Target, a KTSC domain-containing protein: MERIPVQSSNLASVGYDSGTATLEVEFLSGAVYQYFGVPESVYEGLLNAPSKGRYLDQFVKKAGYSYARIA

Starting antibody Fv: VH: QVQLVQSGAEVKKPGASVKVSCKAFGYTFTGYIIHWVRQAPGQGLEWVGWIYPKRGNANYAQKFQGRVTMTRDTSISTAYMELSRLRSDDTAVYYCARRGDLYVPLAIWGQGTMVTVSS VL: DIQMTQSPSSVSASVGDRVTIACRASESVDDRLNWYQQRPGKAPQLLIYAADTLQSGVPSRFSGSGSGTDFTLTINSLQPEDFATYYCQQTSTQPYTFGGGTKLEIK

The site spans the target's Ser18 to Ala21 stretch, Phe36 to Val42, and a helix carrying Phe59 that leads through a loop to Tyr67. Binder residues are marked HC (heavy chain) or LC (light chain), numbered sequentially along each chain; unmarked residues are the target's. All structures and binding outcomes here are computed predictions, not measurements. Each variant builds on the working design, the best so far.

## Variant 1

Q: HC Tyr103 rests against Phe59. What does HC Tyr103Arg do?

A: Predicted affinity is far lower, and no reliable complex emerges. Losing an aromatic pairing may be costly in this background.

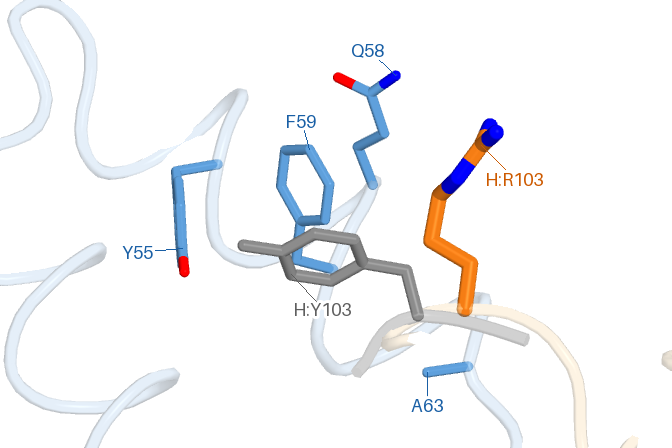
HC Tyr103Arg near Gln58 and Phe59, with the old side chain gray, the new one orange and target residues blue. The close-ups each come from a single predicted structure, whose polar contacts are dashed; the text goes by what most predictions agree on, which may be fewer bonds.

## Variant 2

Q: HC Asn57 touches Gly19 and hydrogen-bonds to its backbone. How does HC Asn57Val fare?

A: It ranks far better and becomes the working design. Valine keeps the Gly19 contact without the bond, while HC Arg99 loses its hydrogen bond to Tyr65. A nonpolar side chain may be cheaper to bury against this loop than an amide.

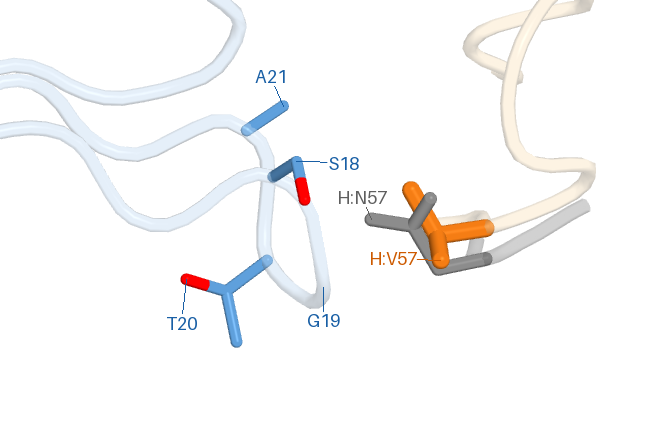
HC Asn57Val beside Ser18, Gly19 and Thr20.

## Variant 3

Q: HC Tyr103 meets Phe59; LC Arg32 touches Lys61 and Tyr67 and bonds to the Tyr65 backbone. What about HC Tyr103Phe/LC Arg32Glu?

A: Computed binding drops sharply, leaving the pose uncertain. Glutamate cannot donate arginine's hydrogen bond, but either swap could be responsible.

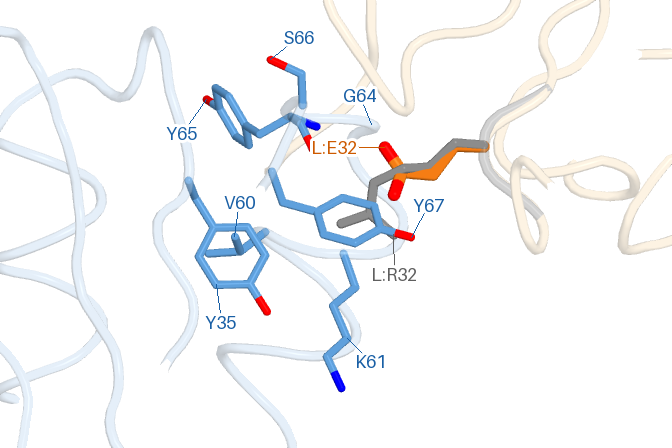
LC Arg32Glu, overlaid on the earlier pose, near Lys61, Tyr65 and Tyr67.

## Variant 4

Q: HC Val104 has no persistent target contact. Does HC Val104Ser matter?

A: The variant is expected to be a much weaker binder. Serine makes no steady contact either; HC Arg99 regains its Tyr65 bond, but HC Leu102 leaves Val42. Valine may support the shape of its own loop.

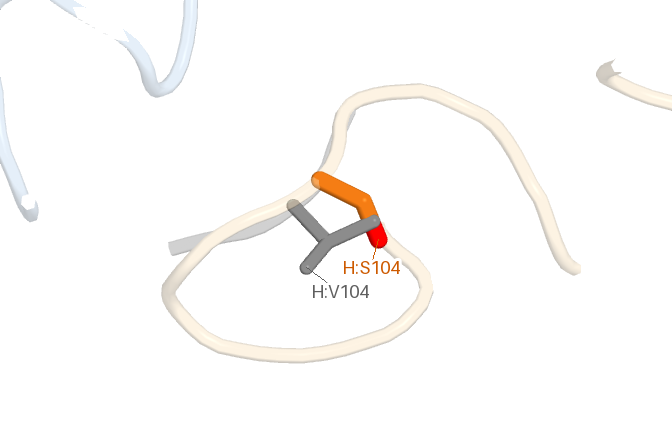
HC Val104Ser, with no target residue close enough to draw.

## Variant 5

Q: HC Arg55 lies against Ser18 and forms a salt bridge with Glu40. What follows from HC Arg55Phe?

A: It ranks far worse, with no dependable pose. Phenylalanine cannot pair with Glu40's charge, a likely cause.

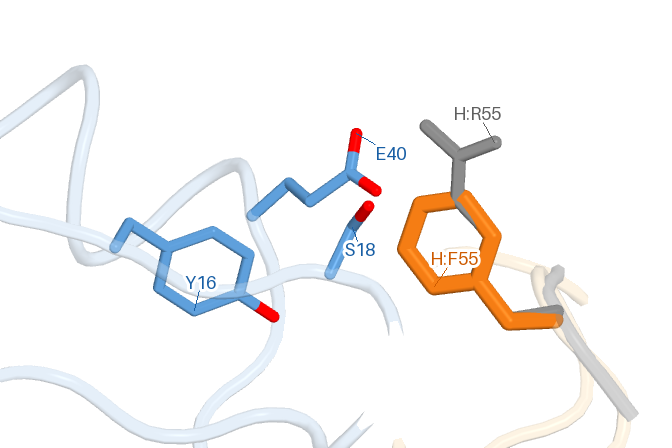
HC Arg55Phe, overlaid on the earlier pose, near Ser18 and Glu40.

## Variant 6

Q: HC Arg99 touches Ala63 and Tyr65, bonding to the Ala63 backbone; LC Thr91 bonds to the Gly64 and Ser66 backbones. How does HC Arg99Glu/LC Thr91Ser compare?

A: Predicted affinity falls steeply, and the binder cannot be placed confidently. Both swaps may disturb the hold on this loop; their effects are not separated here.

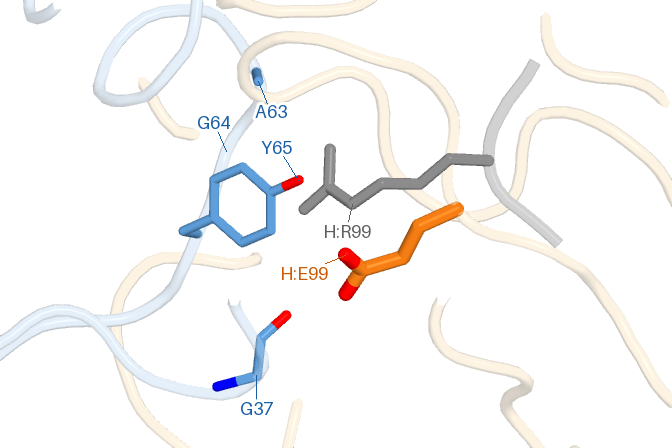
HC Arg99Glu, overlaid on the earlier pose, near Ala63 and Tyr65.

## Variant 7

Q: HC Ile33 contacts Gly37, and HC Tyr103 contacts Phe59. What happens with HC Ile33Phe/HC Tyr103Arg?

A: It is predicted to bind more tightly, and both swaps are kept. HC Phe33 covers Ala21, Gly37, Val38 and Pro39, while HC Arg103 meets Gln58 and Phe59. HC Trp50 and HC Tyr52 give up Ala21, and HC Leu102 gains Phe59 but loses its bond to Tyr65. The ring's broader packing may offset an arginine that fared badly earlier, but the background differs and HC Ile33Phe is not tested alone.

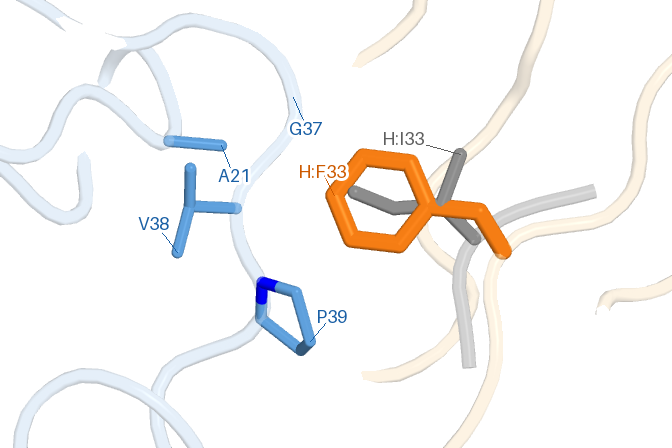
HC Ile33Phe beside Ala21, Gly37, Val38 and Pro39.

## Variant 8

Q: HC Leu102 sits against Val42 and Phe59. What does HC Leu102Phe bring?

A: Computed binding goes far down. The ring keeps Phe59 but loses Val42, and HC Arg103 shifts from Phe59 to Lys62 and Ala63. The extra bulk probably crowds its neighbours.

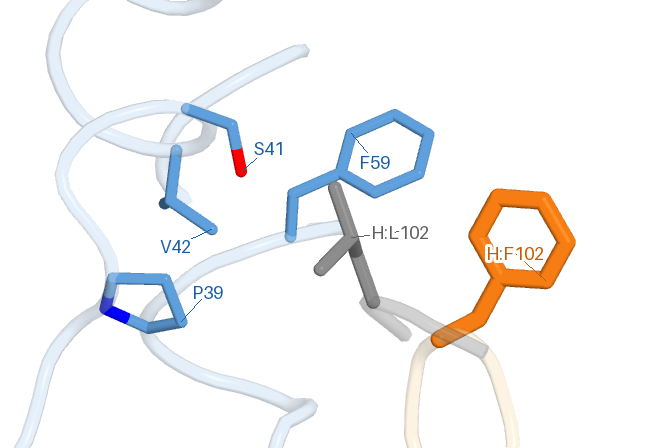
HC Leu102Phe near Val42 and Phe59.

## Variant 9

Q: HC Tyr52 lies on Pro39 and Glu40, hydrogen-bonding to the Glu40 backbone. How does HC Tyr52His rank?

A: Far worse, and without a trustworthy pose. The shorter histidine may be unable to provide both the packing and the bond.

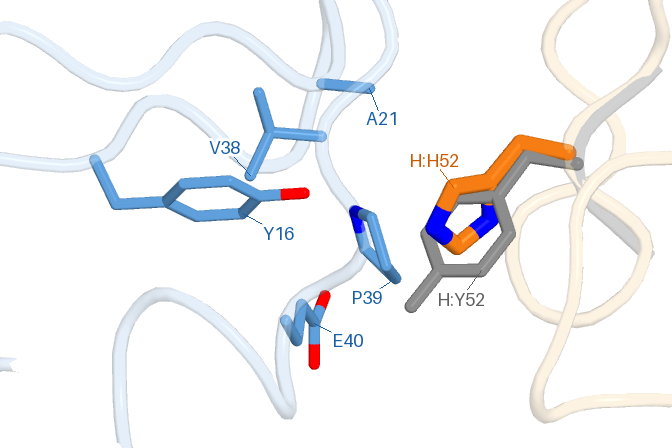
HC Tyr52His, overlaid on the earlier pose, near Pro39 and Glu40.

## Variant 10

Q: HC Val57 now only grazes Ser18, Gly19 and Thr20. What is the effect of HC Val57Ala?

A: Predicted affinity is lower. Alanine brushes Gly19 alone, suggesting that even valine's light coverage contributes.

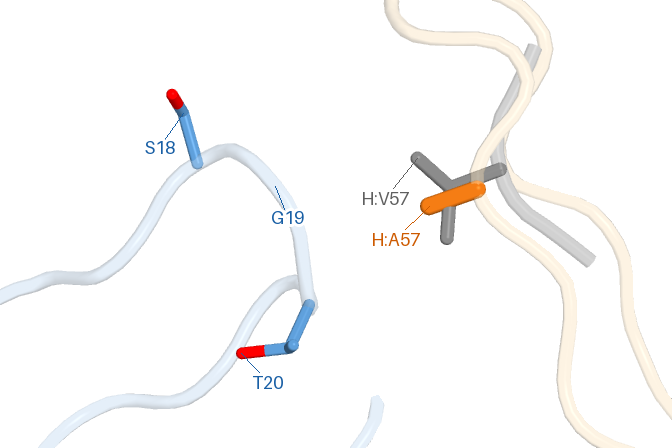
HC Val57Ala beside Ser18, Gly19 and Thr20.

## Variant 11

Q: LC Thr93 just reaches Ser66. What about LC Thr93Asn?

A: This variant is predicted to bind more weakly. Asparagine touches Ser66 just as faintly, so the contacts do not explain the result.

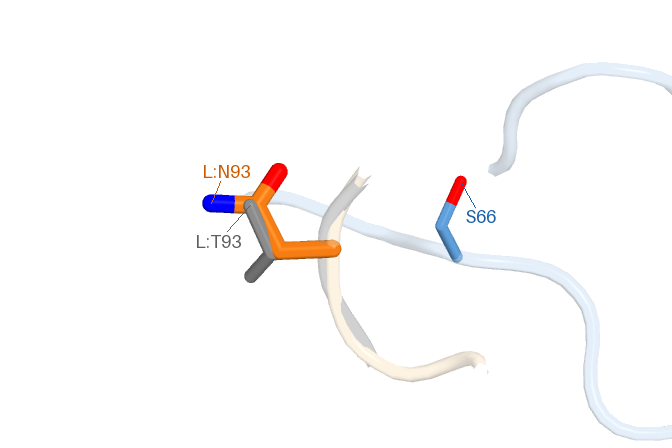
LC Thr93Asn near Ser66.

## Variant 12

Q: HC Tyr52 still covers Pro39 and bonds to the Glu40 backbone. How does HC Tyr52Lys fare?

A: Computed binding falls heavily, with no settled pose. Any attraction between lysine and Glu40 apparently cannot replace the ring and its hydroxyl.

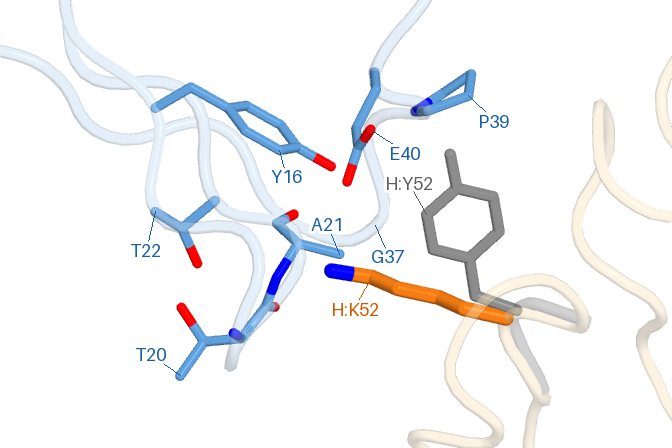
HC Tyr52Lys, overlaid on the earlier pose, near Ala21, Pro39 and Glu40.

## Variant 13

Q: HC Arg99 bonds to the Ala63 backbone and leans on Ala63 and Tyr65. What does HC Arg99Trp do?

A: A much weaker binder is expected, and its placement is unresolved. A rigid indole probably cannot reproduce arginine's flexible reach to the backbone.

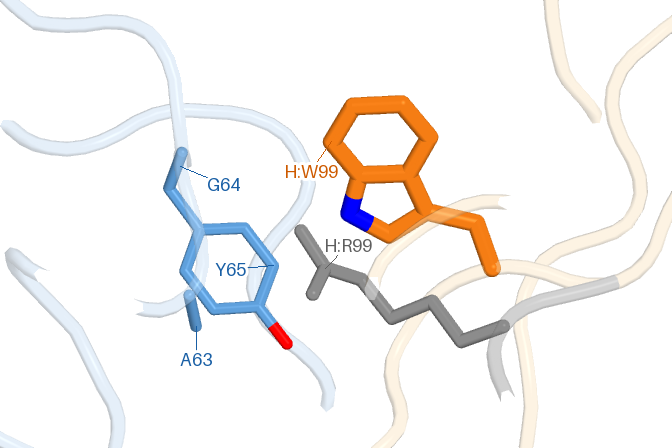
HC Arg99Trp, overlaid on the earlier pose, near Ala63, Gly64 and Tyr65.

## Variant 14

Q: LC Gln94 hydrogen-bonds to Ser66. What follows from LC Gln94Leu?

A: Predicted affinity is higher, and the swap joins the working design. Leucine nestles against Phe36 and Ser66. LC Tyr96 loses its hold on Ser66, while the LC Thr91 backbone gains a bond to it. Hydrophobic contact with Phe36 plausibly outweighs the lost polar interactions.

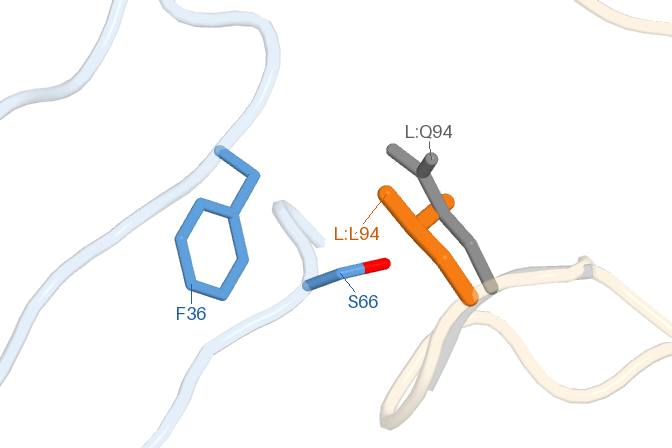
LC Gln94Leu beside Phe36 and Ser66.

## Variant 15

Q: LC Thr91 bonds to the Gly64 backbone and, through its own backbone, to Ser66. How does LC Thr91Ser fare alone?

A: It ranks far worse. Those bonds all survive, though HC Leu102 loses Val42 and HC Arg103 gains Ala63. The local contacts offer no explanation; threonine's methyl group may steady the surrounding binder loops.

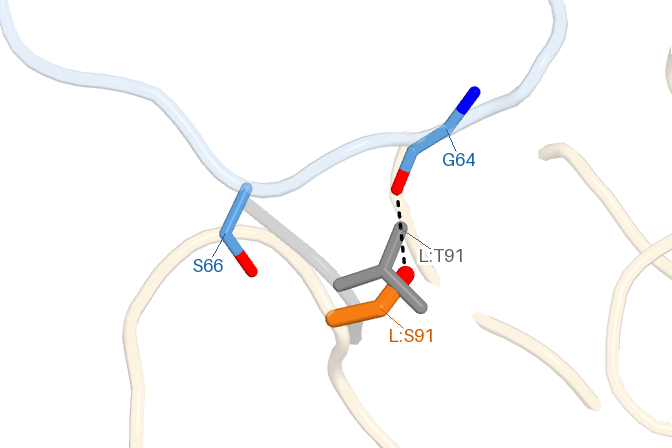
LC Thr91Ser beside Gly64 and Ser66.

## Variant 16

Q: HC Tyr52Thr replaces the ring that meets Pro39 and Glu40, keeping a hydroxyl. What happens?

A: Predicted affinity is much lower, and no convincing pose forms. As with histidine and lysine, tyrosine's combination of flat surface and distant hydroxyl is missing, which may explain all three results.

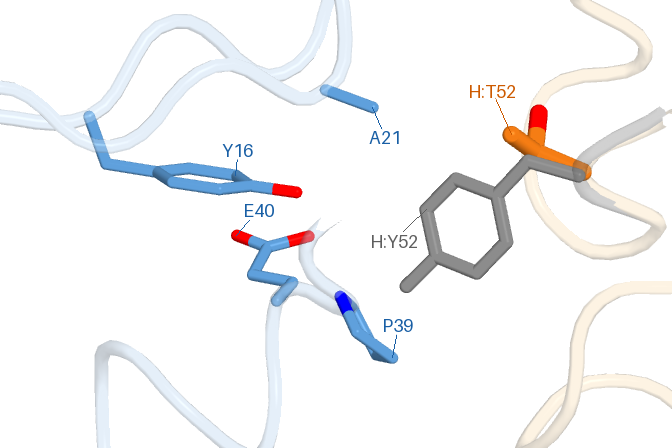
HC Tyr52Thr, overlaid on the earlier pose, near Pro39 and Glu40.

## Variant 17

Q: HC Arg99 engages Ala63 and Tyr65, while LC Thr93 skims Ser66. How does HC Arg99Ile/LC Thr93Ser compare?

A: It is predicted to bind far more weakly. Isoleucine makes no lasting target contact, serine still skims Ser66, and other binder residues lose contacts with Val42, Phe59 and Lys61. Losing arginine is a plausible cause, though neither swap is isolated.

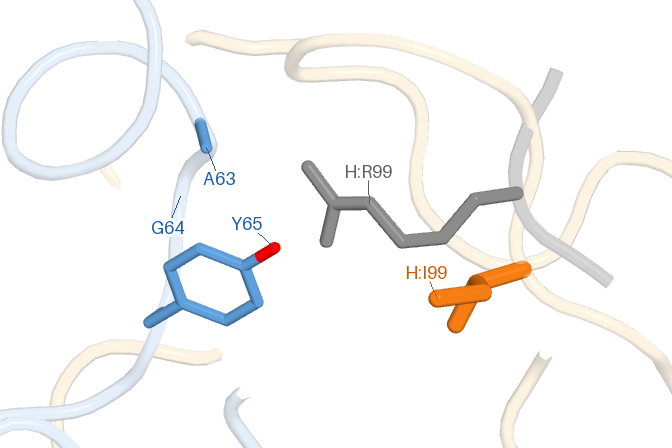
HC Arg99Ile near Ala63, Gly64 and Tyr65.

## The resulting design

The overall best is variant 14, carrying HC Ile33Phe/HC Asn57Val/HC Tyr103Arg/LC Gln94Leu. It ranks far better than the start, with a confidently predicted interface.

Its sequence: VH: QVQLVQSGAEVKKPGASVKVSCKAFGYTFTGYFIHWVRQAPGQGLEWVGWIYPKRGVANYAQKFQGRVTMTRDTSISTAYMELSRLRSDDTAVYYCARRGDLRVPLAIWGQGTMVTVSS VL: DIQMTQSPSSVSASVGDRVTIACRASESVDDRLNWYQQRPGKAPQLLIYAADTLQSGVPSRFSGSGSGTDFTLTINSLQPEDFATYYCQQTSTLPYTFGGGTKLEIK

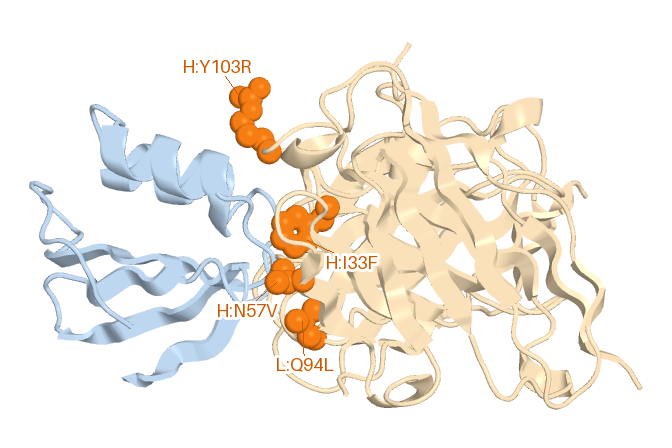
The whole final complex, target pale blue and binder pale orange, with side chains that differ from the start as orange spheres.

The predictions favor tyrosine at HC 52 against Pro39 and Glu40, arginine at HC 55 to pair with Glu40, and arginine at HC 99 for the Ala63 backbone. LC Arg32, LC Thr91 and LC Ser92 hold the backbone from Gly64 to Tyr67. Around these polar anchors, medium-sized nonpolar side chains are favored: HC Val57 at Gly19, HC Leu102 at Val42 and LC Leu94 at Phe36. HC Phe33 over Gly37 to Pro39 and HC Arg103 at Phe59 are supported only as a pair.

The predictions argue against replacing the anchors, putting a bulkier ring at HC 102, or trimming HC Val57, HC Val104 or LC Thr91, even where a side chain hardly meets the target or its hydrogen bonds survive.